Substitutions in a minibinder against RlpA

The target was RlpA, an endolytic peptidoglycan transglycosylase from Alphaproteobacteria. The site consisted mostly of loops, together with a short helical stretch and a few strand residues, and it offered a mixture of aromatic rings and arginines. All structures and outcomes described here were computed, and none was measured.

Target sequence, possibly a single domain of the protein: MVSTVRHALFTLAVTAGLAASGLGATDAQARGAHAQSGVASWYGPGFQGRRTANGERFNTHAMTAAHRTLPFGTRVRVTNRTNGRSVVVRINDRGPFVGGRVIDLSNASARALGVSGTARVSLARL

Starting binder, 63 residues long: MTEDEIRELAENAGISLEEARRFAAASAHDPVPGRNAPYGSPAMRRHERAMEDLERLFPEVFR

Predicted complex (target, then binder):
């Protein structure tokens, strides 16, 4: 694989999930102190190569997202509450500042999550 | 922004609660359009201007 981030994502998410499934802690962690719910949207066309708030170039194929408060580099599990699908994204941008919205997904992330417009999601910081 | 988000921002960005509240007020005062409009559209130009203004006023939030 060509990306260290992709290897770390797969390994960390799987290991953390399996390890956290032990006695009783799994439910508390999955719902825990870092959960957030709200509306997700995604980037409009034409953003490829434009600079995000952390200074990197937006890549429509990368699993990234914008968030108001989380540090850049934070990994977040996003769950679509309608269809139950989840993805893990890395925060590399700021916003959204539209009321009720909590995250703007890259185009690849939105497709993987089954989002066609907006969707109600829950977020869990990893 | 909720009070919980304001506290979280203050902690994560390393700024005072007062500064985080000022950011929350600034981001709410001028409606910032969502990023789902086409790049280069009038709505997106308004979004970019608002984000540039917020970054200028609150650089720690954008680091």
């Amino acid at each position: 694989m060509v990306s260290t981030v992709r290897h770390a994502l797969f390994t960390l998410a799987v290991t953390a999930g399996l390890a956290a499934s032990g006695l009783g802690a799994t439910d508390a962690q999955a719902r825990g102190a870092h959960a957030q719910s709200g509306v997700a949207s995604w980037y409009g066309p034409g953003f490829q190569g434009r600079r995000t708030a952390n200074g990197e170039r937006f890549n429509t194929h990368a699993m990234t997202a914008a968030h108001r408060t989380l540090p850049f580099g934070t990994r977040v599990r996003v769950t679509n509450r309608t269809n139950g699908r989840s993805v893990v994204v890395r925060i590399n941008d700021r916003g959204p500042f539209v009321g009720g919205r909590v995250i703007d997904l890259s185009n690849a992330s939105a497709r993987a999550l089954g989002v066609s417009g907006t969707a109600r999601v829950s977020l869990a910081r990893l | 922004m909720t009070e919980d988000e304001i506290r979280e921002l203050a902690e994560n960005a390393g700024i005072s609660l007062e500064e985080a509240r000022r950011f929350a007020a600034a981001s709410a005062h001028d409606p910032v359009p969502g990023r789902n409009a086409p790049y280069g559209s009038p709505a997106m130009r308004r979004h970019e201007r608002a984000m540039e203004d917020l970054e200028r006023l609150f650089p720690e939030v954008f680091r």

In the starting model, the binder's first helix lay against target Arg68 and Thr69, while its second and third helices gathered around target Phe97. The loop between those two helices reached target Tyr43 through Phe47, and the tail met target Arg94. Each mutant was made from and compared with the incumbent, the best design up to that point.

F23L/V61D changed a second-helix ring that rested on target Phe97 and a tail valine whose backbone hydrogen-bonded to target Arg94. The mutant scored far below the starting design and could not be placed reliably on the target. Lost aromatic packing or the new charge could have been responsible.

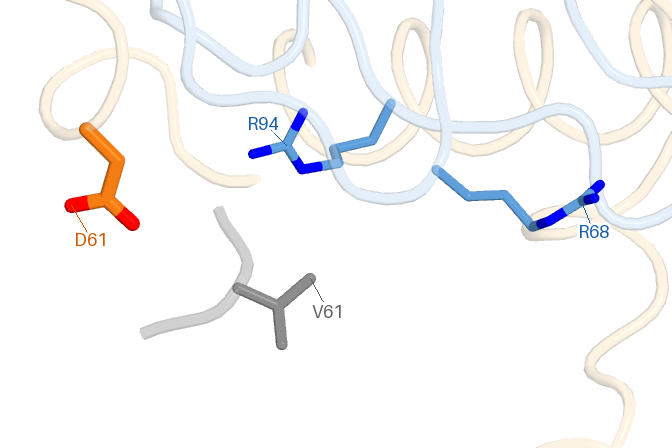
V61D overlaid on the earlier pose near target Arg68 and Arg94, with the old side chain gray, the new one orange and target residues blue. Each close-up shows one of several predicted models, with close polar atoms joined by dashes; a bond that most other predictions lack is treated as absent in the text.

P38A/R63Y replaced a loop proline lying against target Pro45 and the terminal arginine, which grazed target Phe72. It scored far below the incumbent, with no dependable binding mode. Alanine may have loosened the loop, although the tyrosine's effect could not be separated.

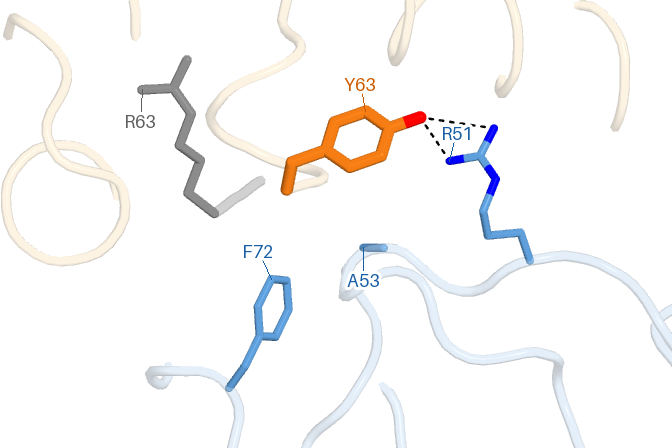
R63Y beside target Arg51, Ala53 and Phe72.

R35E reversed the charge of a loop arginine that formed salt bridges with target Asp93 and Asp104, touched Tyr43 and Phe47, and hydrogen-bonded to the backbones of Gly44 and Arg94. The result scored far below the incumbent, and its placement was uncertain. The two target aspartates probably repelled glutamate.

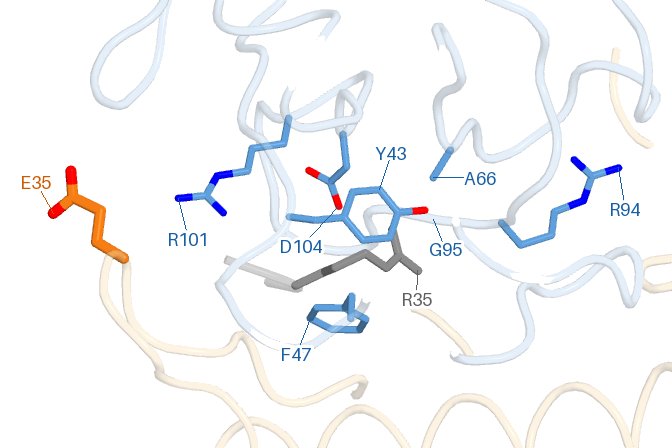
R35E overlaid on the earlier pose among target Tyr43, Phe47, Arg94 and Asp104.

In the first helix, L9Q altered a leucine packed against target Thr69. This mutant scored far below the incumbent and gave no convincing complex. Glutamine is similar in size, so the likely cost was putting a polar amide into a nonpolar contact.

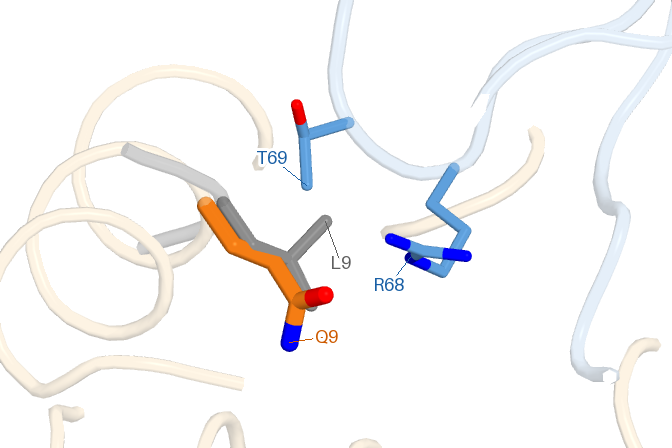
L9Q overlaid on the earlier pose near target Arg68 and Thr69.

Y39P/E55K replaced a loop tyrosine that touched target Gly46, Phe47 and Arg50 and shared a backbone hydrogen bond with Pro45, along with a third-helix glutamate that had no lasting target contact. The pair scored far above the incumbent and was carried forward. Binder Pro39 sat on target Gly46, Lys55 only brushed target Ala53, and binder Met44 and Glu48 gained contact with target Arg50. Proline may have stiffened the loop and let the third helix approach, but neither substitution was tested alone.

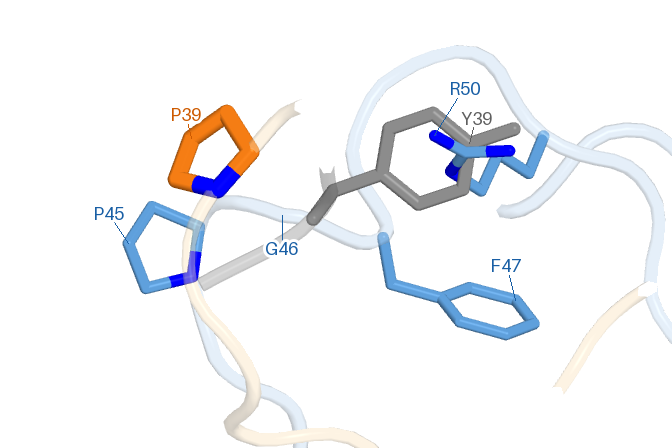
Y39P beside target Pro45, Gly46, Phe47 and Arg50.

F23Y/M44Y added a hydroxyl to the ring on target Phe97 and replaced a methionine spanning target Gly46, Phe47 and Arg50. It scored far below the new incumbent. Binder Tyr23 left target Phe97 to hydrogen-bond with the backbone of target Arg68, which lost its salt bridge to binder Glu5. Of the methionine's partners, binder Tyr44 kept only Phe47. Either rearrangement could explain the drop.

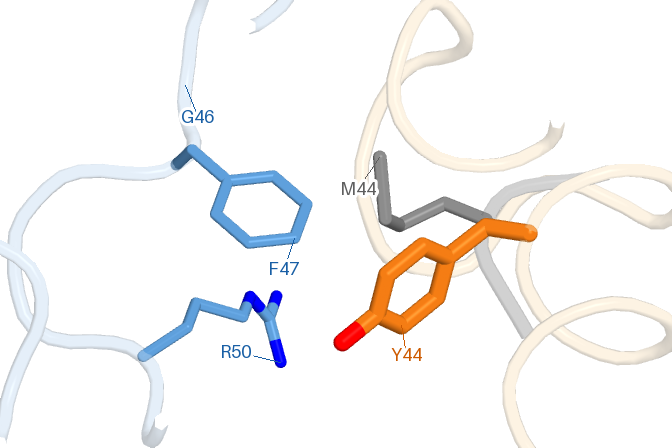
M44Y beside target Gly46, Phe47 and Arg50.

Binder Asn12 hydrogen-bonded to the backbone of target Thr69 and touched Pro71, while binder Phe62 lay against target Ala53 and Arg94. Changing both, in N12M/F62I, gave a mutant that scored far below the incumbent and had no reliable pose. Methionine cannot donate that hydrogen bond, and isoleucine lacks a flat ring to lay against arginine, so both may have contributed.

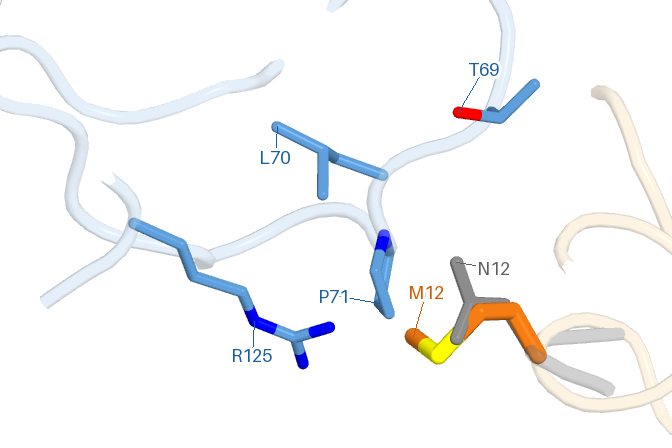
N12M overlaid on the earlier pose near target Thr69, Leu70 and Pro71.

L54A shortened a third-helix leucine that contacted target Phe97. It scored far below the incumbent, leaving the binding mode unresolved. Alanine probably left a gap in the hydrophobic packing around the target ring.

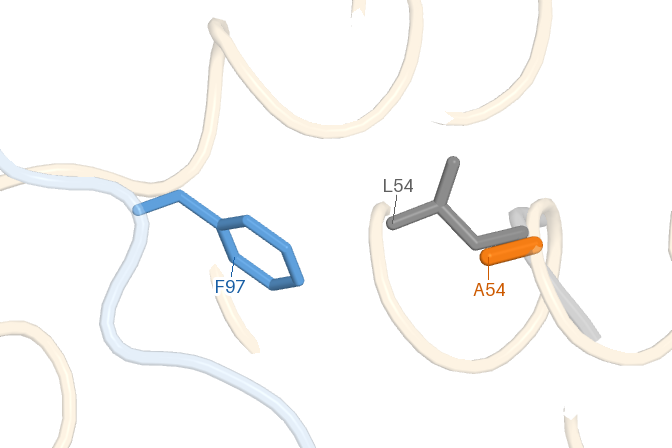
L54A overlaid on the earlier pose beside target Phe97.

S27Y enlarged a second-helix serine that also lay against target Phe97. The mutant scored far below the incumbent. Tyrosine kept the contact and binder Met51 gained one with the same ring, so the contacts alone did not explain the loss. Crowding was one possibility.

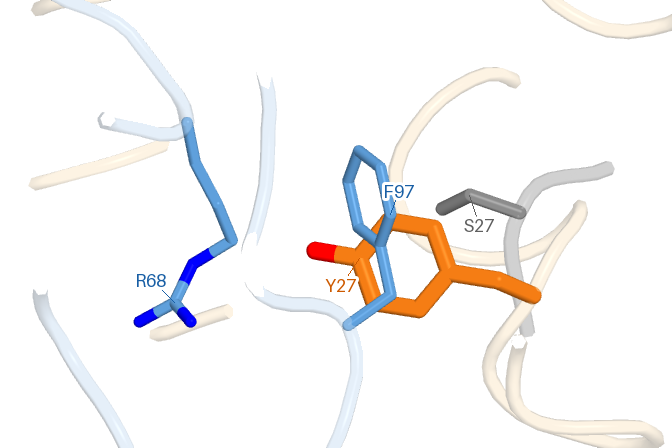
S27Y near target Arg68 and Phe97.

S27W/V61E changed that serine on target Phe97 together with the valine whose backbone bonded to target Arg94. This pair scored far below the incumbent, and no trustworthy complex emerged. The bulky indole may not have fitted, or the tail may have tolerated an acid poorly.

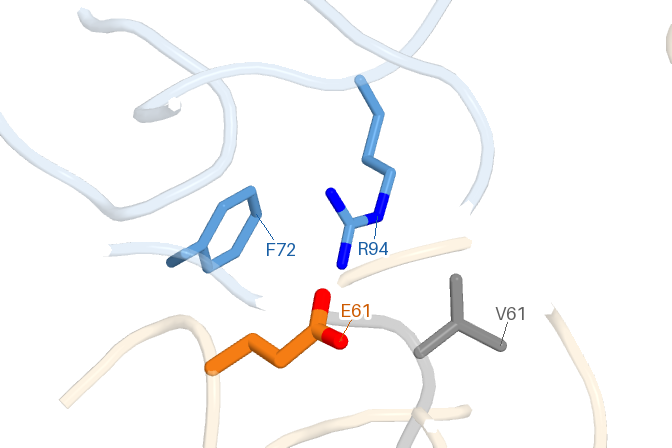
V61E overlaid on the earlier pose near target Phe72 and Arg94.

V32Q/E48I replaced a loop valine on target Phe97 and a third-helix glutamate salt-bridged to target Arg50. Scoring above the incumbent, the mutant took its place. Binder Gln32 now touched target Val98, and binder Ile48 packed against target Arg50. The salt bridge was evidently dispensable in this combination, though the gain could have come from either new contact.

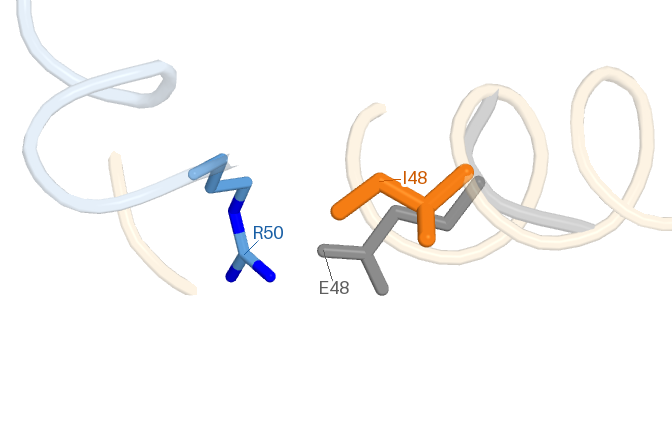
E48I beside target Arg50.

F23M exchanged the ring on target Phe97 for a flexible side chain. It scored below the incumbent. Methionine still reached Phe97, but binder Glu8 lost a hydrogen bond to target His34 and binder Met44 lost contact with target Phe47. A rigid ring probably seated the binder better.

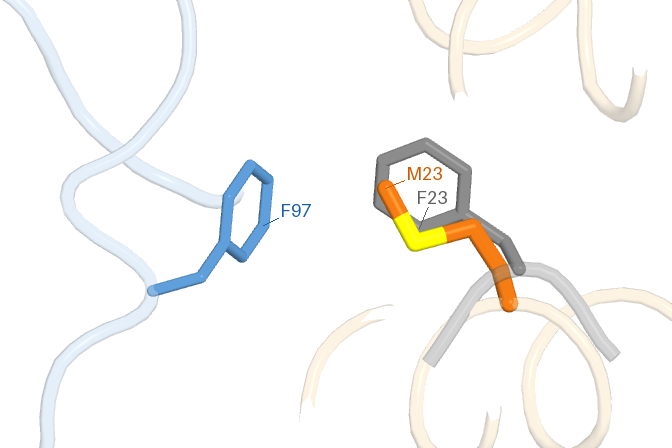
F23M beside target Phe97.

F62Y/R63W altered the tail, where phenylalanine touched target Ala53 and Arg94 and arginine skimmed target Phe72. The mutant scored far below the incumbent. Binder Tyr62 added target Phe72 to its partners and binder Trp63 reached target Pro71, while binder Glu8 lost its packing against target Thr69. The bulkier tail may have disturbed the first helix.

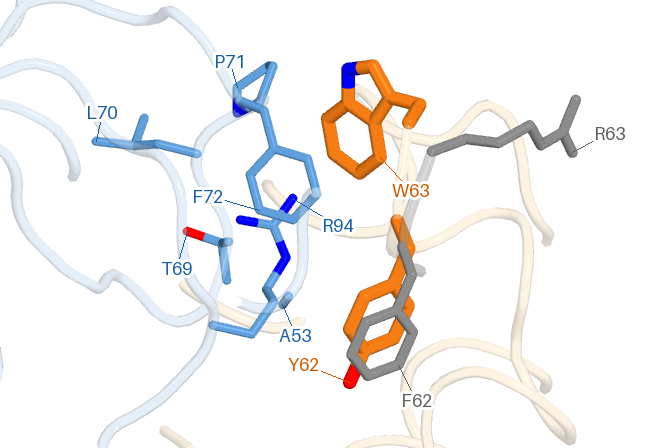
F62Y/R63W among target Ala53, Pro71, Phe72 and Arg94.

S27L put an aliphatic side chain in place of the serine against target Phe97. It scored far below the incumbent. Leucine touched the ring, as binder Gln32 and Met51 now did, but binder Glu8 lost its bond to target His34. The added bulk may have shifted the fit.

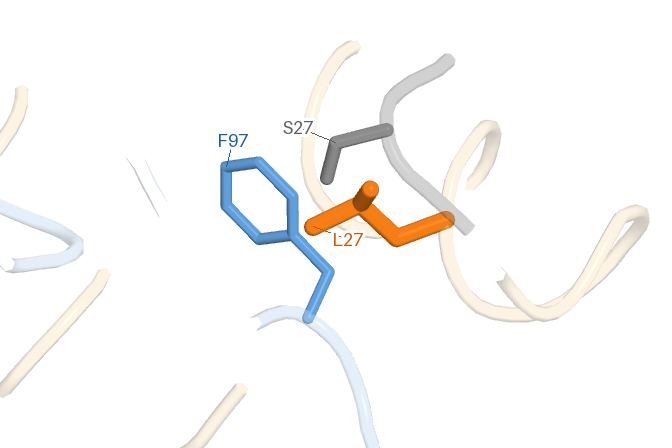
S27L beside target Phe97.

With S27D, the same serine on target Phe97 became an acid. This mutant scored far below the incumbent despite unchanged contacts. Burying a charge beside the ring was probably costly, and aspartate, like every replacement tried here, is larger than serine.

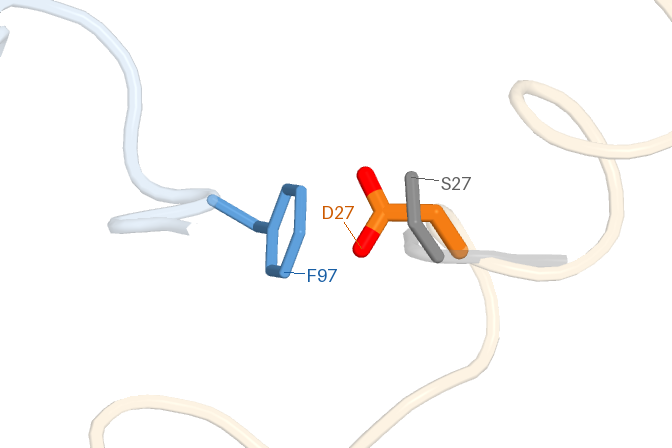
S27D beside target Phe97.

D30V replaced a loop aspartate that lay against target Phe97. It scored above the incumbent and was kept. Valine held the same contact, probably as a better match for a nonpolar ring. The loop also rearranged: binder Pro33 met target Phe47, and binder Ala37 formed a backbone hydrogen bond with target Gly46. Binder Arg35 moved from target Tyr43, Gly44 and Phe47 onto Trp42.

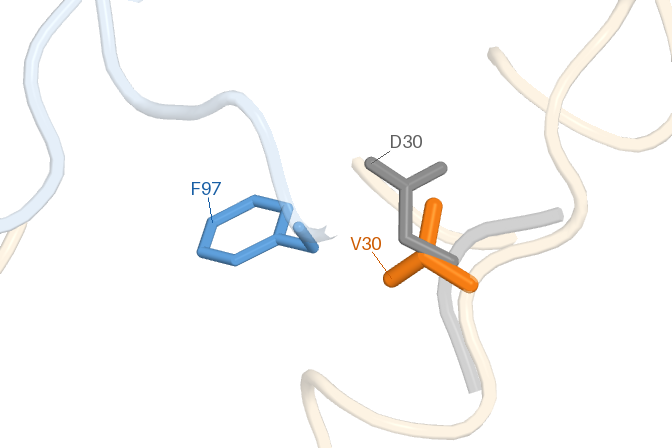
D30V beside target Phe97.

R35F/I48E changed the arginine now on target Trp42 and the isoleucine on target Arg50. It scored about level with the incumbent, which was retained. Binder Phe35 packed against target Trp42, Tyr43 and Gly44, while binder Glu48 scarcely reached target Arg50. The rearranged loop may no longer have needed a positive charge, although opposing effects could have cancelled.

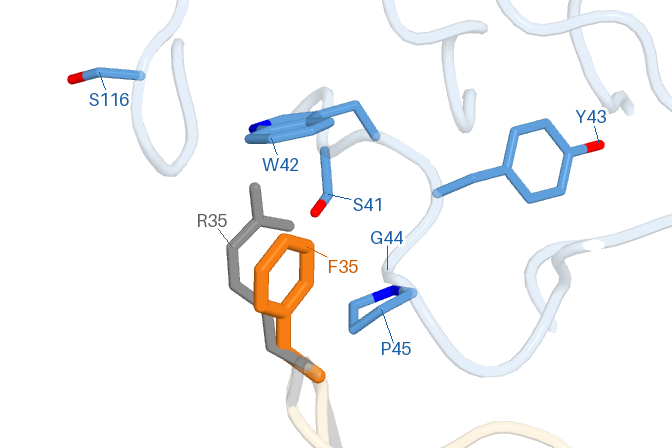
R35F near target Trp42, Tyr43 and Gly44.

E5Y/P39T replaced a first-helix glutamate that hydrogen-bonded to target Gln36, paired with Arg68 and touched Thr69, along with the proline on target Pro45 and Gly46. The mutant scored far below the incumbent, and its pose shifted. Binder Tyr5 lay against target Arg68 and Thr69 without the polar bonds, while binder Thr39 hydrogen-bonded to the backbone of target Gly46. The lost salt bridge and a more flexible loop were both plausible causes.

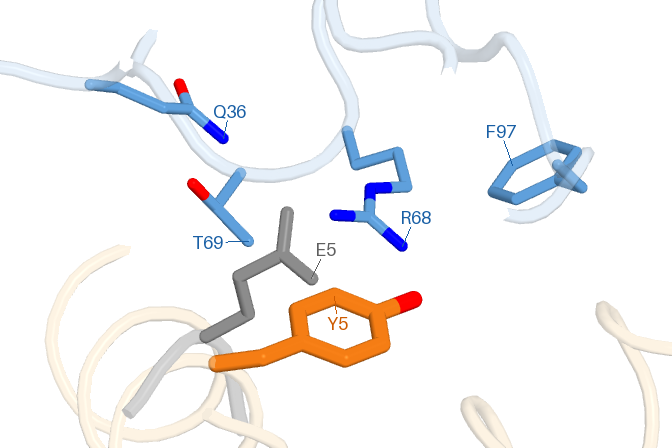
E5Y near target Gln36, Arg68 and Thr69.

The best design overall carried D30V/V32Q/Y39P/E48I/E55K. It scored far above the start, and its interface was predicted with confidence.

Final sequence: MTEDEIRELAENAGISLEEARRFAAASAHVPQPGRNAPPGSPAMRRHIRAMEDLKRLFPEVFR

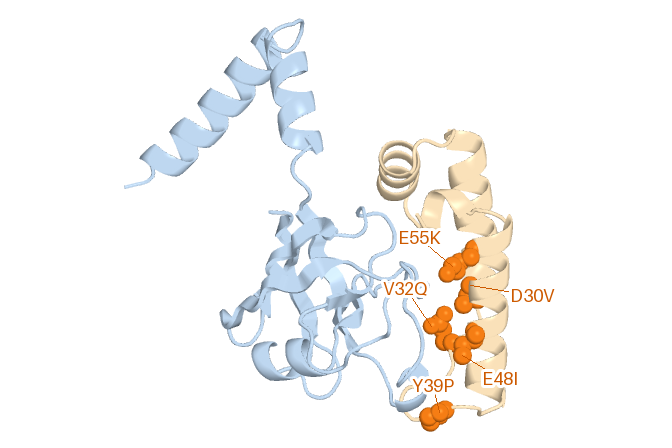
The final complex, with the target pale blue, the binder pale orange and side chains that differ from the start as orange spheres.

The predictions favored a close, largely nonpolar enclosure for target Phe97, with binder Phe23 aromatic, Val30 and Leu54 aliphatic, and Ser27 small. Along target Arg68 and Thr69, they favored a hydrophobic Leu9 in the binder and, on evidence from paired substitutions only, an acidic Glu5 and a hydrogen-bonding Asn12. Paired substitutions also supported binder Pro39 and Met44 near target Gly46, Gln32 on target Val98, Ile48 on target Arg50, and Val61 and Phe62 at target Arg94.

The models disfavored bulk or negative charge at binder position 27, a shortened side chain at 54, a polar one at 9, and a tail enlarged with aromatics. Glutamate at binder position 35 fared poorly where the arginine had paired with target aspartates, whereas phenylalanine appeared tolerable once that position rested on target Trp42. Additional contacts alone were a poor guide to predicted binding strength.